The starting design is a 68-residue minibinder with three helices, set against a pentapeptide repeat-containing protein from Methylovulum psychrotolerans. Every structure and binding outcome here comes from prediction, and none from measurement.

Target sequence: MFQYSTKDTANFLLVEIEEAVEGLDLLVLTDDNLRWADLRWIDLRWADLQGANFQVADLQEANLQGANLQGANLQGADLQVANLLGADLQGANLQEGNFRWADLEKADLEKANFTNAKISKYQLSMAKNYNKAILKNLNPP

Starting design: MRELYIEKLVNLFRKGLARGELELIIRESLPIFKQFVKDVRKKYGGSKTDQEIKEMFKEILREAVSRL

Structure prediction before any mutation:
Amino acid sequence: MFQYSTKDTANFLLVEIEEAVEGLDLLVLTDDNLRWADLRWIDLRWADLQGANFQVADLQEANLQGANLQGANLQGADLQVANLLGADLQGANLQEGNFRWADLEKADLEKANFTNAKISKYQLSMAKNYNKAILKNLNPP
Amino acid sequence: MRELYIEKLVNLFRKGLARGELELIIRESLPIFKQFVKDVRKKYGGSKTDQEIKEMFKEILREAVSRL
């Protein structure tokens, strides 16, 4: 049991945040222009990537769980097998992106643009607000 | 810079703990860390290694928690 004091809870969170900080790639975390970048297997969990430019980036198997990708440009990006669990994709440009086997569970897709993206209805159904996304000309894998 | 970031983290922890929003504390601490990295690199002209920057932030985080 497990009832914890406020201080015990804060100490638990301290450890969790320290571990997250230790695992981050600081070069990628702070570079807002990553066009054509090779970012396969990168750990960017919970990263603030709002408005970042990932056009045509290779993000295969990247861990973007919980990342803030609001308004990011992911046009033509390769997100095969990427972990986008709970990611904020509101207003993101995902045109022509490849989401084959990507995990979009609980991701927020409001106003996200998936025009010509390789993505299935099943993947979209796992996300939040996919009915408010632009879903033209989907190319299911 | 140190005191600014301590204050930001104290406010985040107090807000999140008061609301019971524990995952929010973790998620919102990382944008703060991102800005901290940018500020340190600007102030020190790139002379701090990534590991040094991470340790600097961890010390700030520990101080913030100690003030709760």
């Amino acid at each position: 049991m497990f009832q914890y004091s406020t201080k015990d809870t804060a100490n638990f969170l301290l450890v969790e945040i320290e571990e997250a900080v230790e695992g981050l790639d600081l070069l990628v975390l702070t570079d807002d222009n990553l066009r054509w970048a090779d970012l396969r297997w990168i750990d960017l969990r919970w990263a603030d990537l709002q408005g970042a430019n990932f056009q045509v980036a290779d993000l295969q198997e990247a861990n973007l769980q919980g990342a803030n990708l609001q308004g990011a440009n992911l046009q033509g990006a390769d997100l095969q097998v990427a972990n986008l669990l709970g990611a904020d994709l509101q207003g993101a440009n995902l045109q022509e992106g490849n989401f084959r086997w990507a995990d979009l569970e609980k991701a927020d897709l409001e106003k996200a643009n998936f025009t010509n993206a390789k993505i299935s209805k099943y993947q979209l159904s796992m996300a939040k607000n996919y009915n408010k996304a632009i879903l033209k000309n989907l190319n299911p894998p | 810079m140190r005191e600014l970031y301590i204050e930001k983290l104290v406010n985040l922890f107090r807000k999140g703990l008061a609301r019971g929003e524990l995952e929010l504390i973790i998620r919102e601490s990382l944008p703060i860390f991102k800005q901290f990295v940018k500020d340190v690199r600007k102030k020190y002209g790139g002379s701090k290694t990534d590991q040094e920057i991470k340790e600097m932030f961890k010390e700030i985080l520990r101080e913030a928690v100690s003030r709760l």

The binder's F13, I25, F33, V37 and L61 cover a largely nonpolar stretch of the target, running from A10 along a helix to the loop at L26 and L29. Binder helix 2 also reaches the target's W46 and D48, while helix 3 pairs basic side chains with the target's E18 and E22. Each variant alters the parent sequence, meaning the best binder so far, and is compared with it.

## Variant 1

Q: What does Q51E do in helix 3?

A: By the model, binding is about as likely as before. The binder's Q51 hydrogen-bonds to the target's E22, whereas glutamate finds no lasting partner. That bond appears dispensable, and the parent sequence stays.

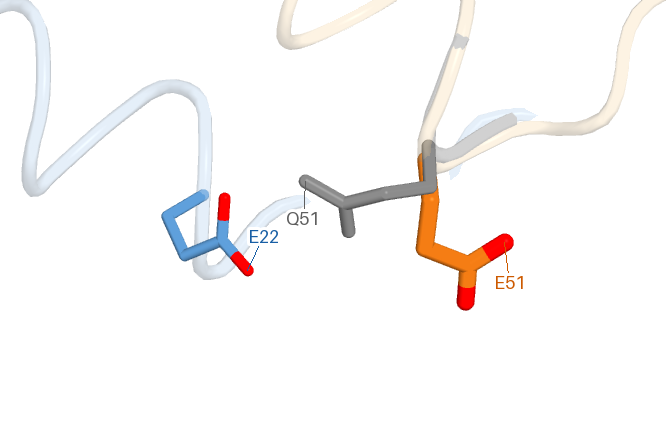
Q51E beside the target's E22, with the old side chain gray, the new one orange and target residues blue. Each close-up shows one of several predicted models, with close polar atoms joined by dashes; some don't hold up in repeat predictions, and the text doesn't count them.

## Variant 2

Q: How does K34I, in helix 2, fare?

A: It is less likely to bind, by the model, and is dropped. The binder's K34 lies against the target's L29 and T30, forms a salt bridge with D32 and hydrogen-bonds to the backbone of D48. Isoleucine can make neither polar link, which may be why the variant cannot be placed reliably.

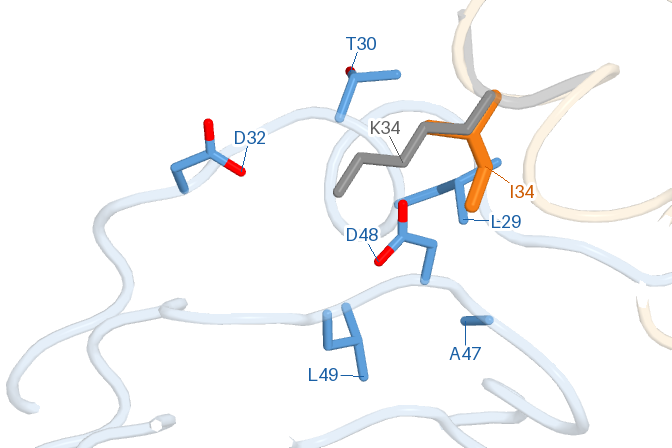
K34I laid onto the earlier pose, near the target's L29, T30, D32 and D48.

## Variant 3

Q: What follows from K54M+R67T in helix 3?

A: The model rates binding as less likely, so neither is kept. The binder's K54 rests on the target's V21, E22 and L26 and hydrogen-bonds to the backbone of E22 and L24, while binder R67 only grazes the target's K7. The variant's pose is uncertain. Losing lysine's amino group is a plausible cause, but the substitutions are not tested separately.

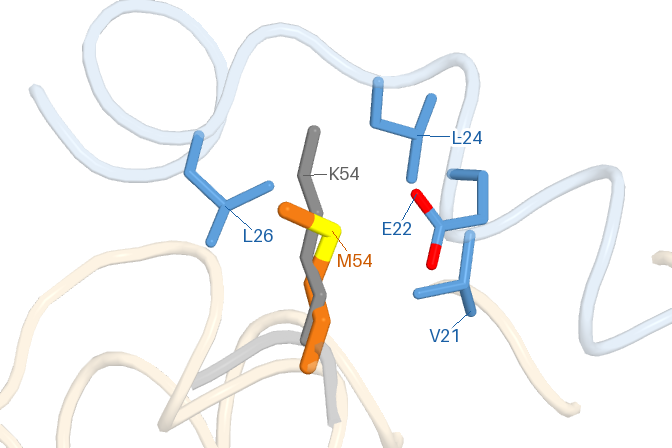
K54M among the target's V21, E22, L24 and L26.

## Variant 4

Q: What about P31V, in helix 2?

A: This variant is more likely to bind, by the model, and becomes the parent sequence. Proline sits against the target's D48, which valine only brushes, so the contacts do not explain the gain. Valine restores a backbone NH and may let the helix form more regularly.

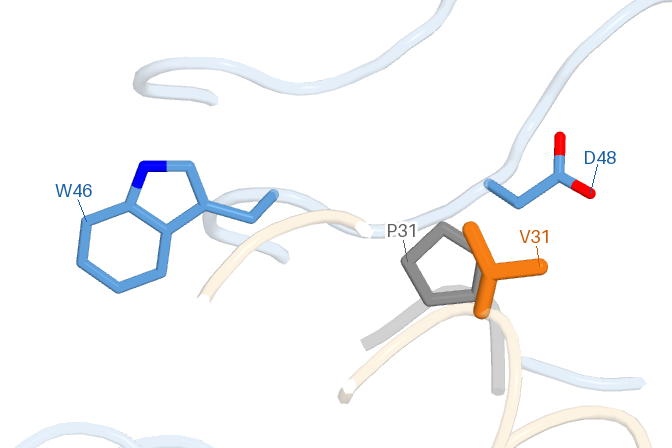
P31V near the target's W46 and D48.

## Variant 5

Q: Does Q51R change the picture?

A: The modelled likelihood of binding hardly moves, and glutamine stays. Arginine could in principle pair with the target's E22, but it loses the hydrogen bond and settles on no partner. With either charge tolerated, position 51 seems to contribute little.

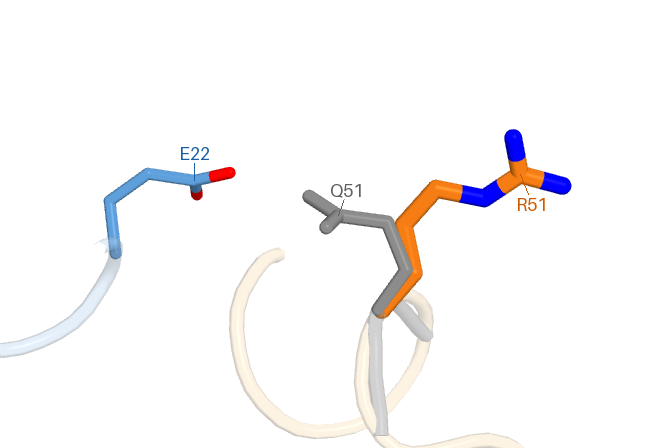
Q51R beside the target's E22.

## Variant 6

Q: What happens with K8R+L22P, in helices 1 and 2?

A: Binding becomes far more likely, by the model, and both are carried forward. The binder's K8 has no stable partner, but R8 lies against the target's D43 and L44 and hydrogen-bonds to the backbone of D43 and R45. Binder P22 keeps leucine's contact with the target's L13 and gives up T9.

The pose shifts too. The binder's L4, E7 and N11 now meet the target's W46, R45 and D43 respectively, while binder I26 and L30 leave W46. Engaging helix 1 along this loop probably helps, though the credit cannot be divided between the substitutions.

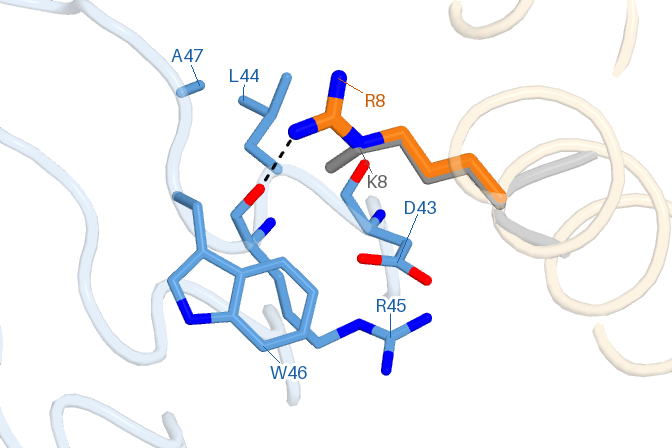
K8R with the old binder laid onto the new pose, by the target's D43, L44, R45 and W46.

## Variant 7

Q: How does the design respond to R27Y in helix 2?

A: It is far less likely to bind, by the model, so arginine remains. In the parent sequence, R27 forms a salt bridge with the target's D38. Tyrosine removes the charge and adds a rigid ring, and either could explain why no dependable pose emerges.

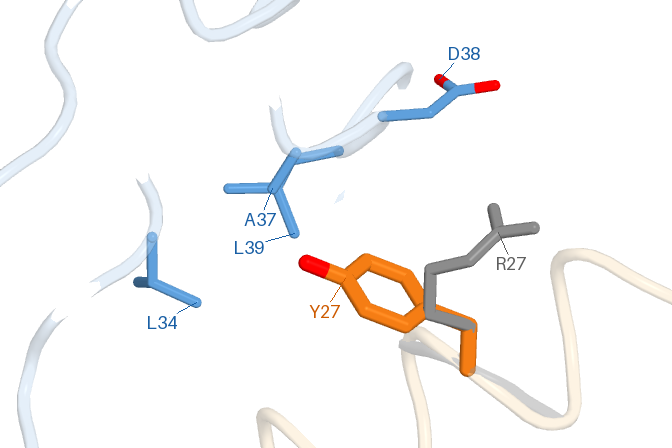
R27Y laid onto the earlier pose, near the target's L34, A37, D38 and L39.

## Variant 8

Q: What is the effect of V37T, further along helix 2?

A: The model finds binding about equally likely, and valine is retained. Valine nestles against the target's L26 and L29, while threonine, similar in shape but more polar, touches them only lightly. Close packing here seems not to be essential.

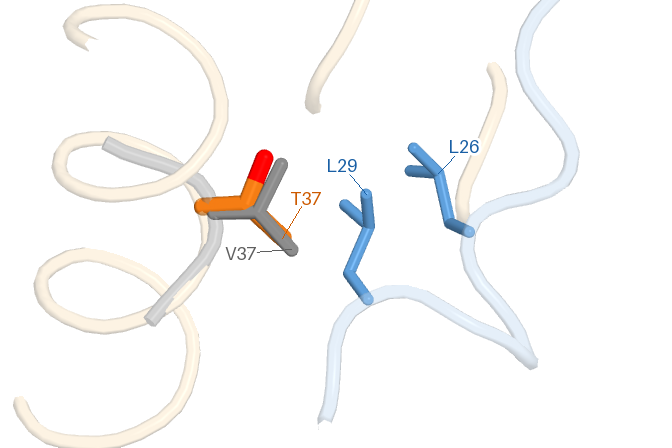
V37T next to the target's L26 and L29.

## Variant 9

Q: Where does R8E lead?

A: It leaves the design far less likely to bind, by the model, and is discarded. Glutamate cannot donate arginine's hydrogen bonds to the target backbone, and may be repelled by the target's D43. The pose shifts, and the binder's L4, E7 and N11 lose their partners as well. This suggests that R8 anchors helix 1.

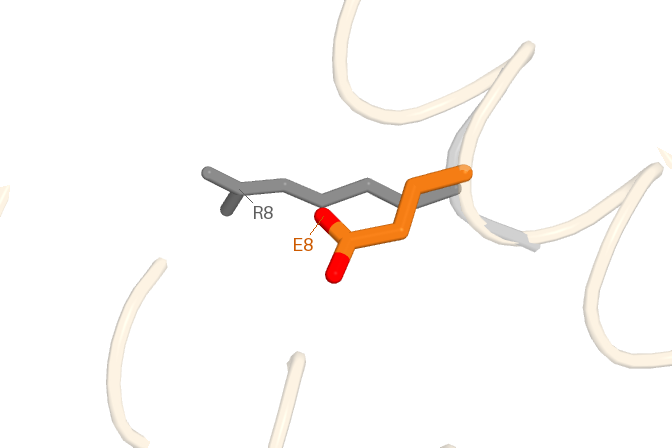
R8E with the old binder laid onto the new pose, and no target residue close enough to draw.

## Variant 10

Q: What comes of I25K in helix 2?

A: By the model, binding is much less likely, and isoleucine stays. The binder's I25 packs against the target's L13. Lysine instead forms a salt bridge with the target's D38, but also comes near its positively charged R40, and binder F13 loses the target's A10. The new ion pair apparently cannot replace the nonpolar packing.

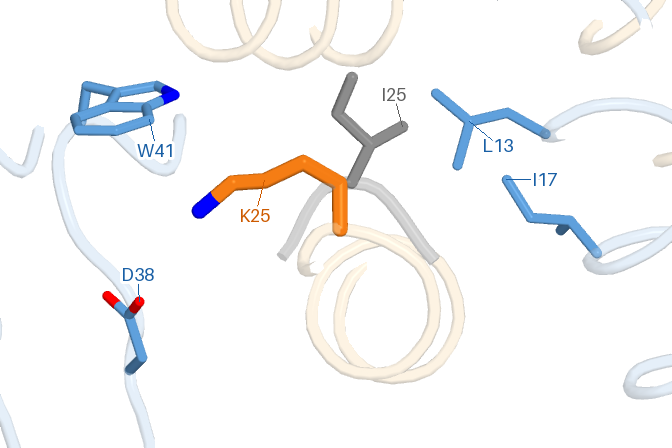
I25K among the target's L13, I17, D38 and W41.

## Variant 11

Q: How do K15Y+R41N, in helices 1 and 2, turn out?

A: Together they make binding far less likely, by the model, and both are dropped. Tyrosine rests on the target's W41 just as lysine does, but the shorter asparagine loses binder R41's hydrogen bond to the backbone of target L26. The salt bridge from binder R19 to target E61 also goes. Either substitution could be responsible.

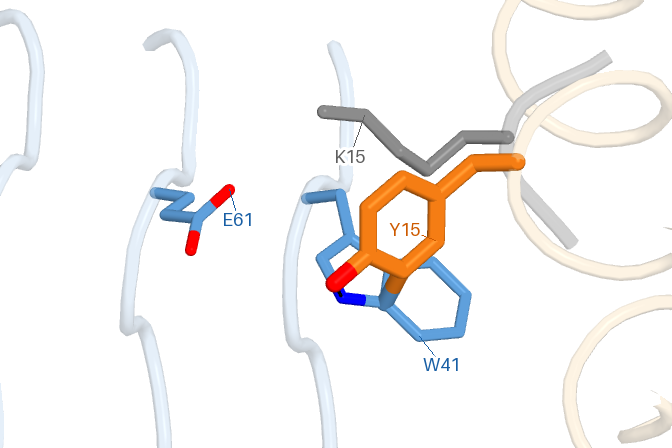
K15Y by the target's W41 and E61.

## Variant 12

Q: And R41Y alone?

A: The model judges it less likely to bind, so the parent sequence stands. Tyrosine only skims the target's L26 and makes no hydrogen bond to its backbone. Both replacements at binder position 41 lose that bond, suggesting that arginine's long, flexible donor suits this loop.

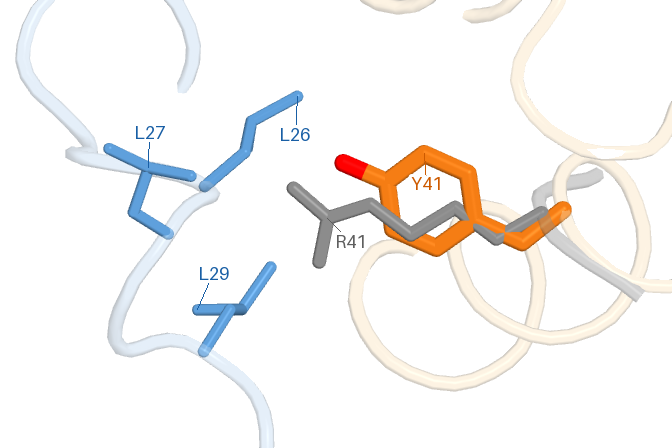
R41Y near the target's L26, L27 and L29.

## Variant 13

Q: What does F33W do in the middle of helix 2?

A: The variant is much less likely to bind, by the model, and is set aside. Phenylalanine fits among the target's V21, L24, L26 and L29. Tryptophan loses L24, and the binder's I26 and R41 lose their contacts with the target's E16 and L26. The larger ring probably fits this hollow poorly, and new salt bridges elsewhere do not compensate.

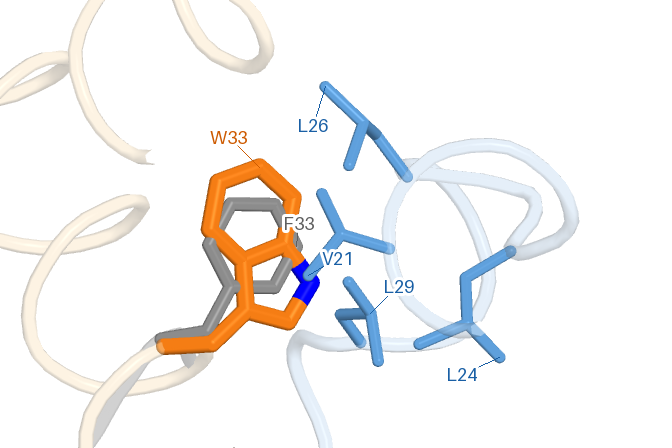
F33W among the target's V21, L24, L26 and L29.

## Variant 14

Q: How does I25Q compare?

A: Modelled binding is far less likely, and the substitution is not kept. Glutamine still touches the target's L13, but binder F13 comes away from the target's A10 and L13, and binder E21 from the target's W41. Since lysine and glutamine both disturb these neighbours, isoleucine's nonpolar shape seems to support the surrounding interface.

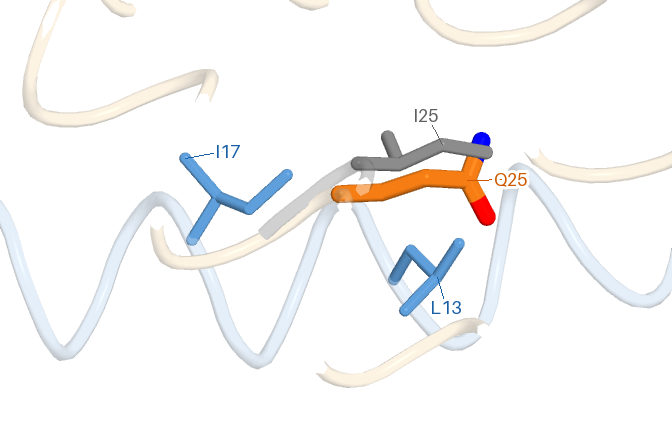
I25Q beside the target's L13 and I17.

## Variant 15

Q: What results from E28Q in helix 2?

A: The design is more likely to bind, by the model, and this is the new parent sequence. Both side chains lie against the target's L39 and I42. The backbone hydrogen bonds move from the target's R40 and I42 to its D38 and R40. A neutral amide can donate as well as accept hydrogen bonds, and probably sits more easily near the acidic D38.

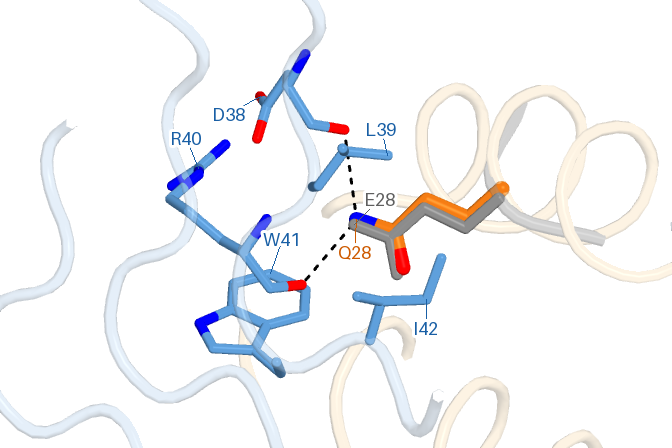
E28Q along the target's D38, L39, R40, W41 and I42.

## Variant 16

Q: What happens with L17T+Q28D, in helices 1 and 2?

A: By the model, the pair is far less likely to bind, and neither is adopted. Threonine keeps the target's T6 but loses T9. Aspartate keeps the target's I42 but loses L39 and the backbone hydrogen bonds. Its short reach and negative charge may be to blame, though L17T could also contribute.

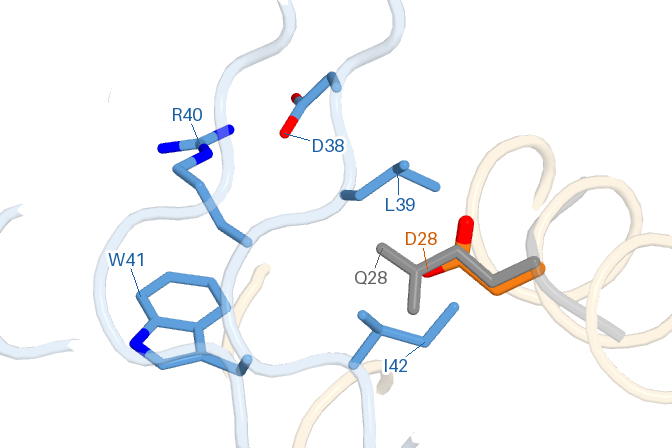
Q28D along the target's D38, L39, R40, W41 and I42.

## What this target wants

The best design is variant 15, carrying K8R+L22P+E28Q+P31V. By the model, it is far more likely to bind than the start, and its interface is predicted with confidence.

Final design: MRELYIERLVNLFRKGLARGEPELIIRQSLVIFKQFVKDVRKKYGGSKTDQEIKEMFKEILREAVSRL

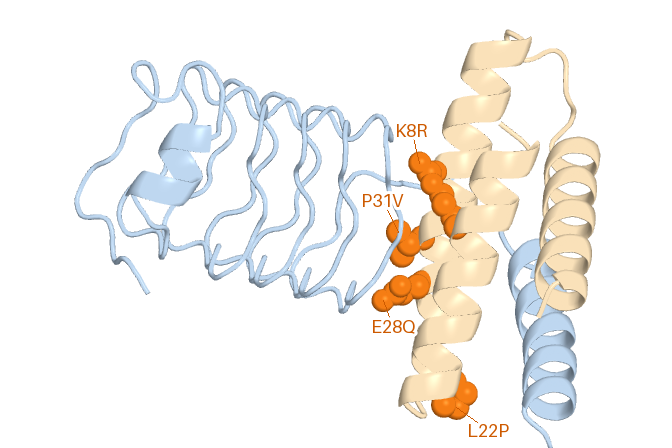
The final complex, with the target pale blue, the binder pale orange and side chains that differ from the start as orange spheres.

The predictions favor a closely fitted nonpolar centre, with binder I25 on the target's L13 and binder F33 among its V21, L24 and L26. The binder's F13 and L61 extend this surface, though neither is varied. Binder V31 is preferred to proline and ends up against the target's L34, L39 and I42.

Around that centre, the predictions favor hydrogen-bond donors that reach the backbone of the target's loops: binder R8 at target D43 and R45, binder Q28 at target D38 and R40, and binder R41 at target L26. They also favor keeping the binder's R27, K34 and, less certainly, K54. Binder position 51 tolerates either charge, and 37 accepts threonine.

The predictions argue against acidic residues at binder positions 8 and 28, polar ones at 25, a larger ring at 33, and trading the basic side chains at 27, 34 and 41 for uncharged ones.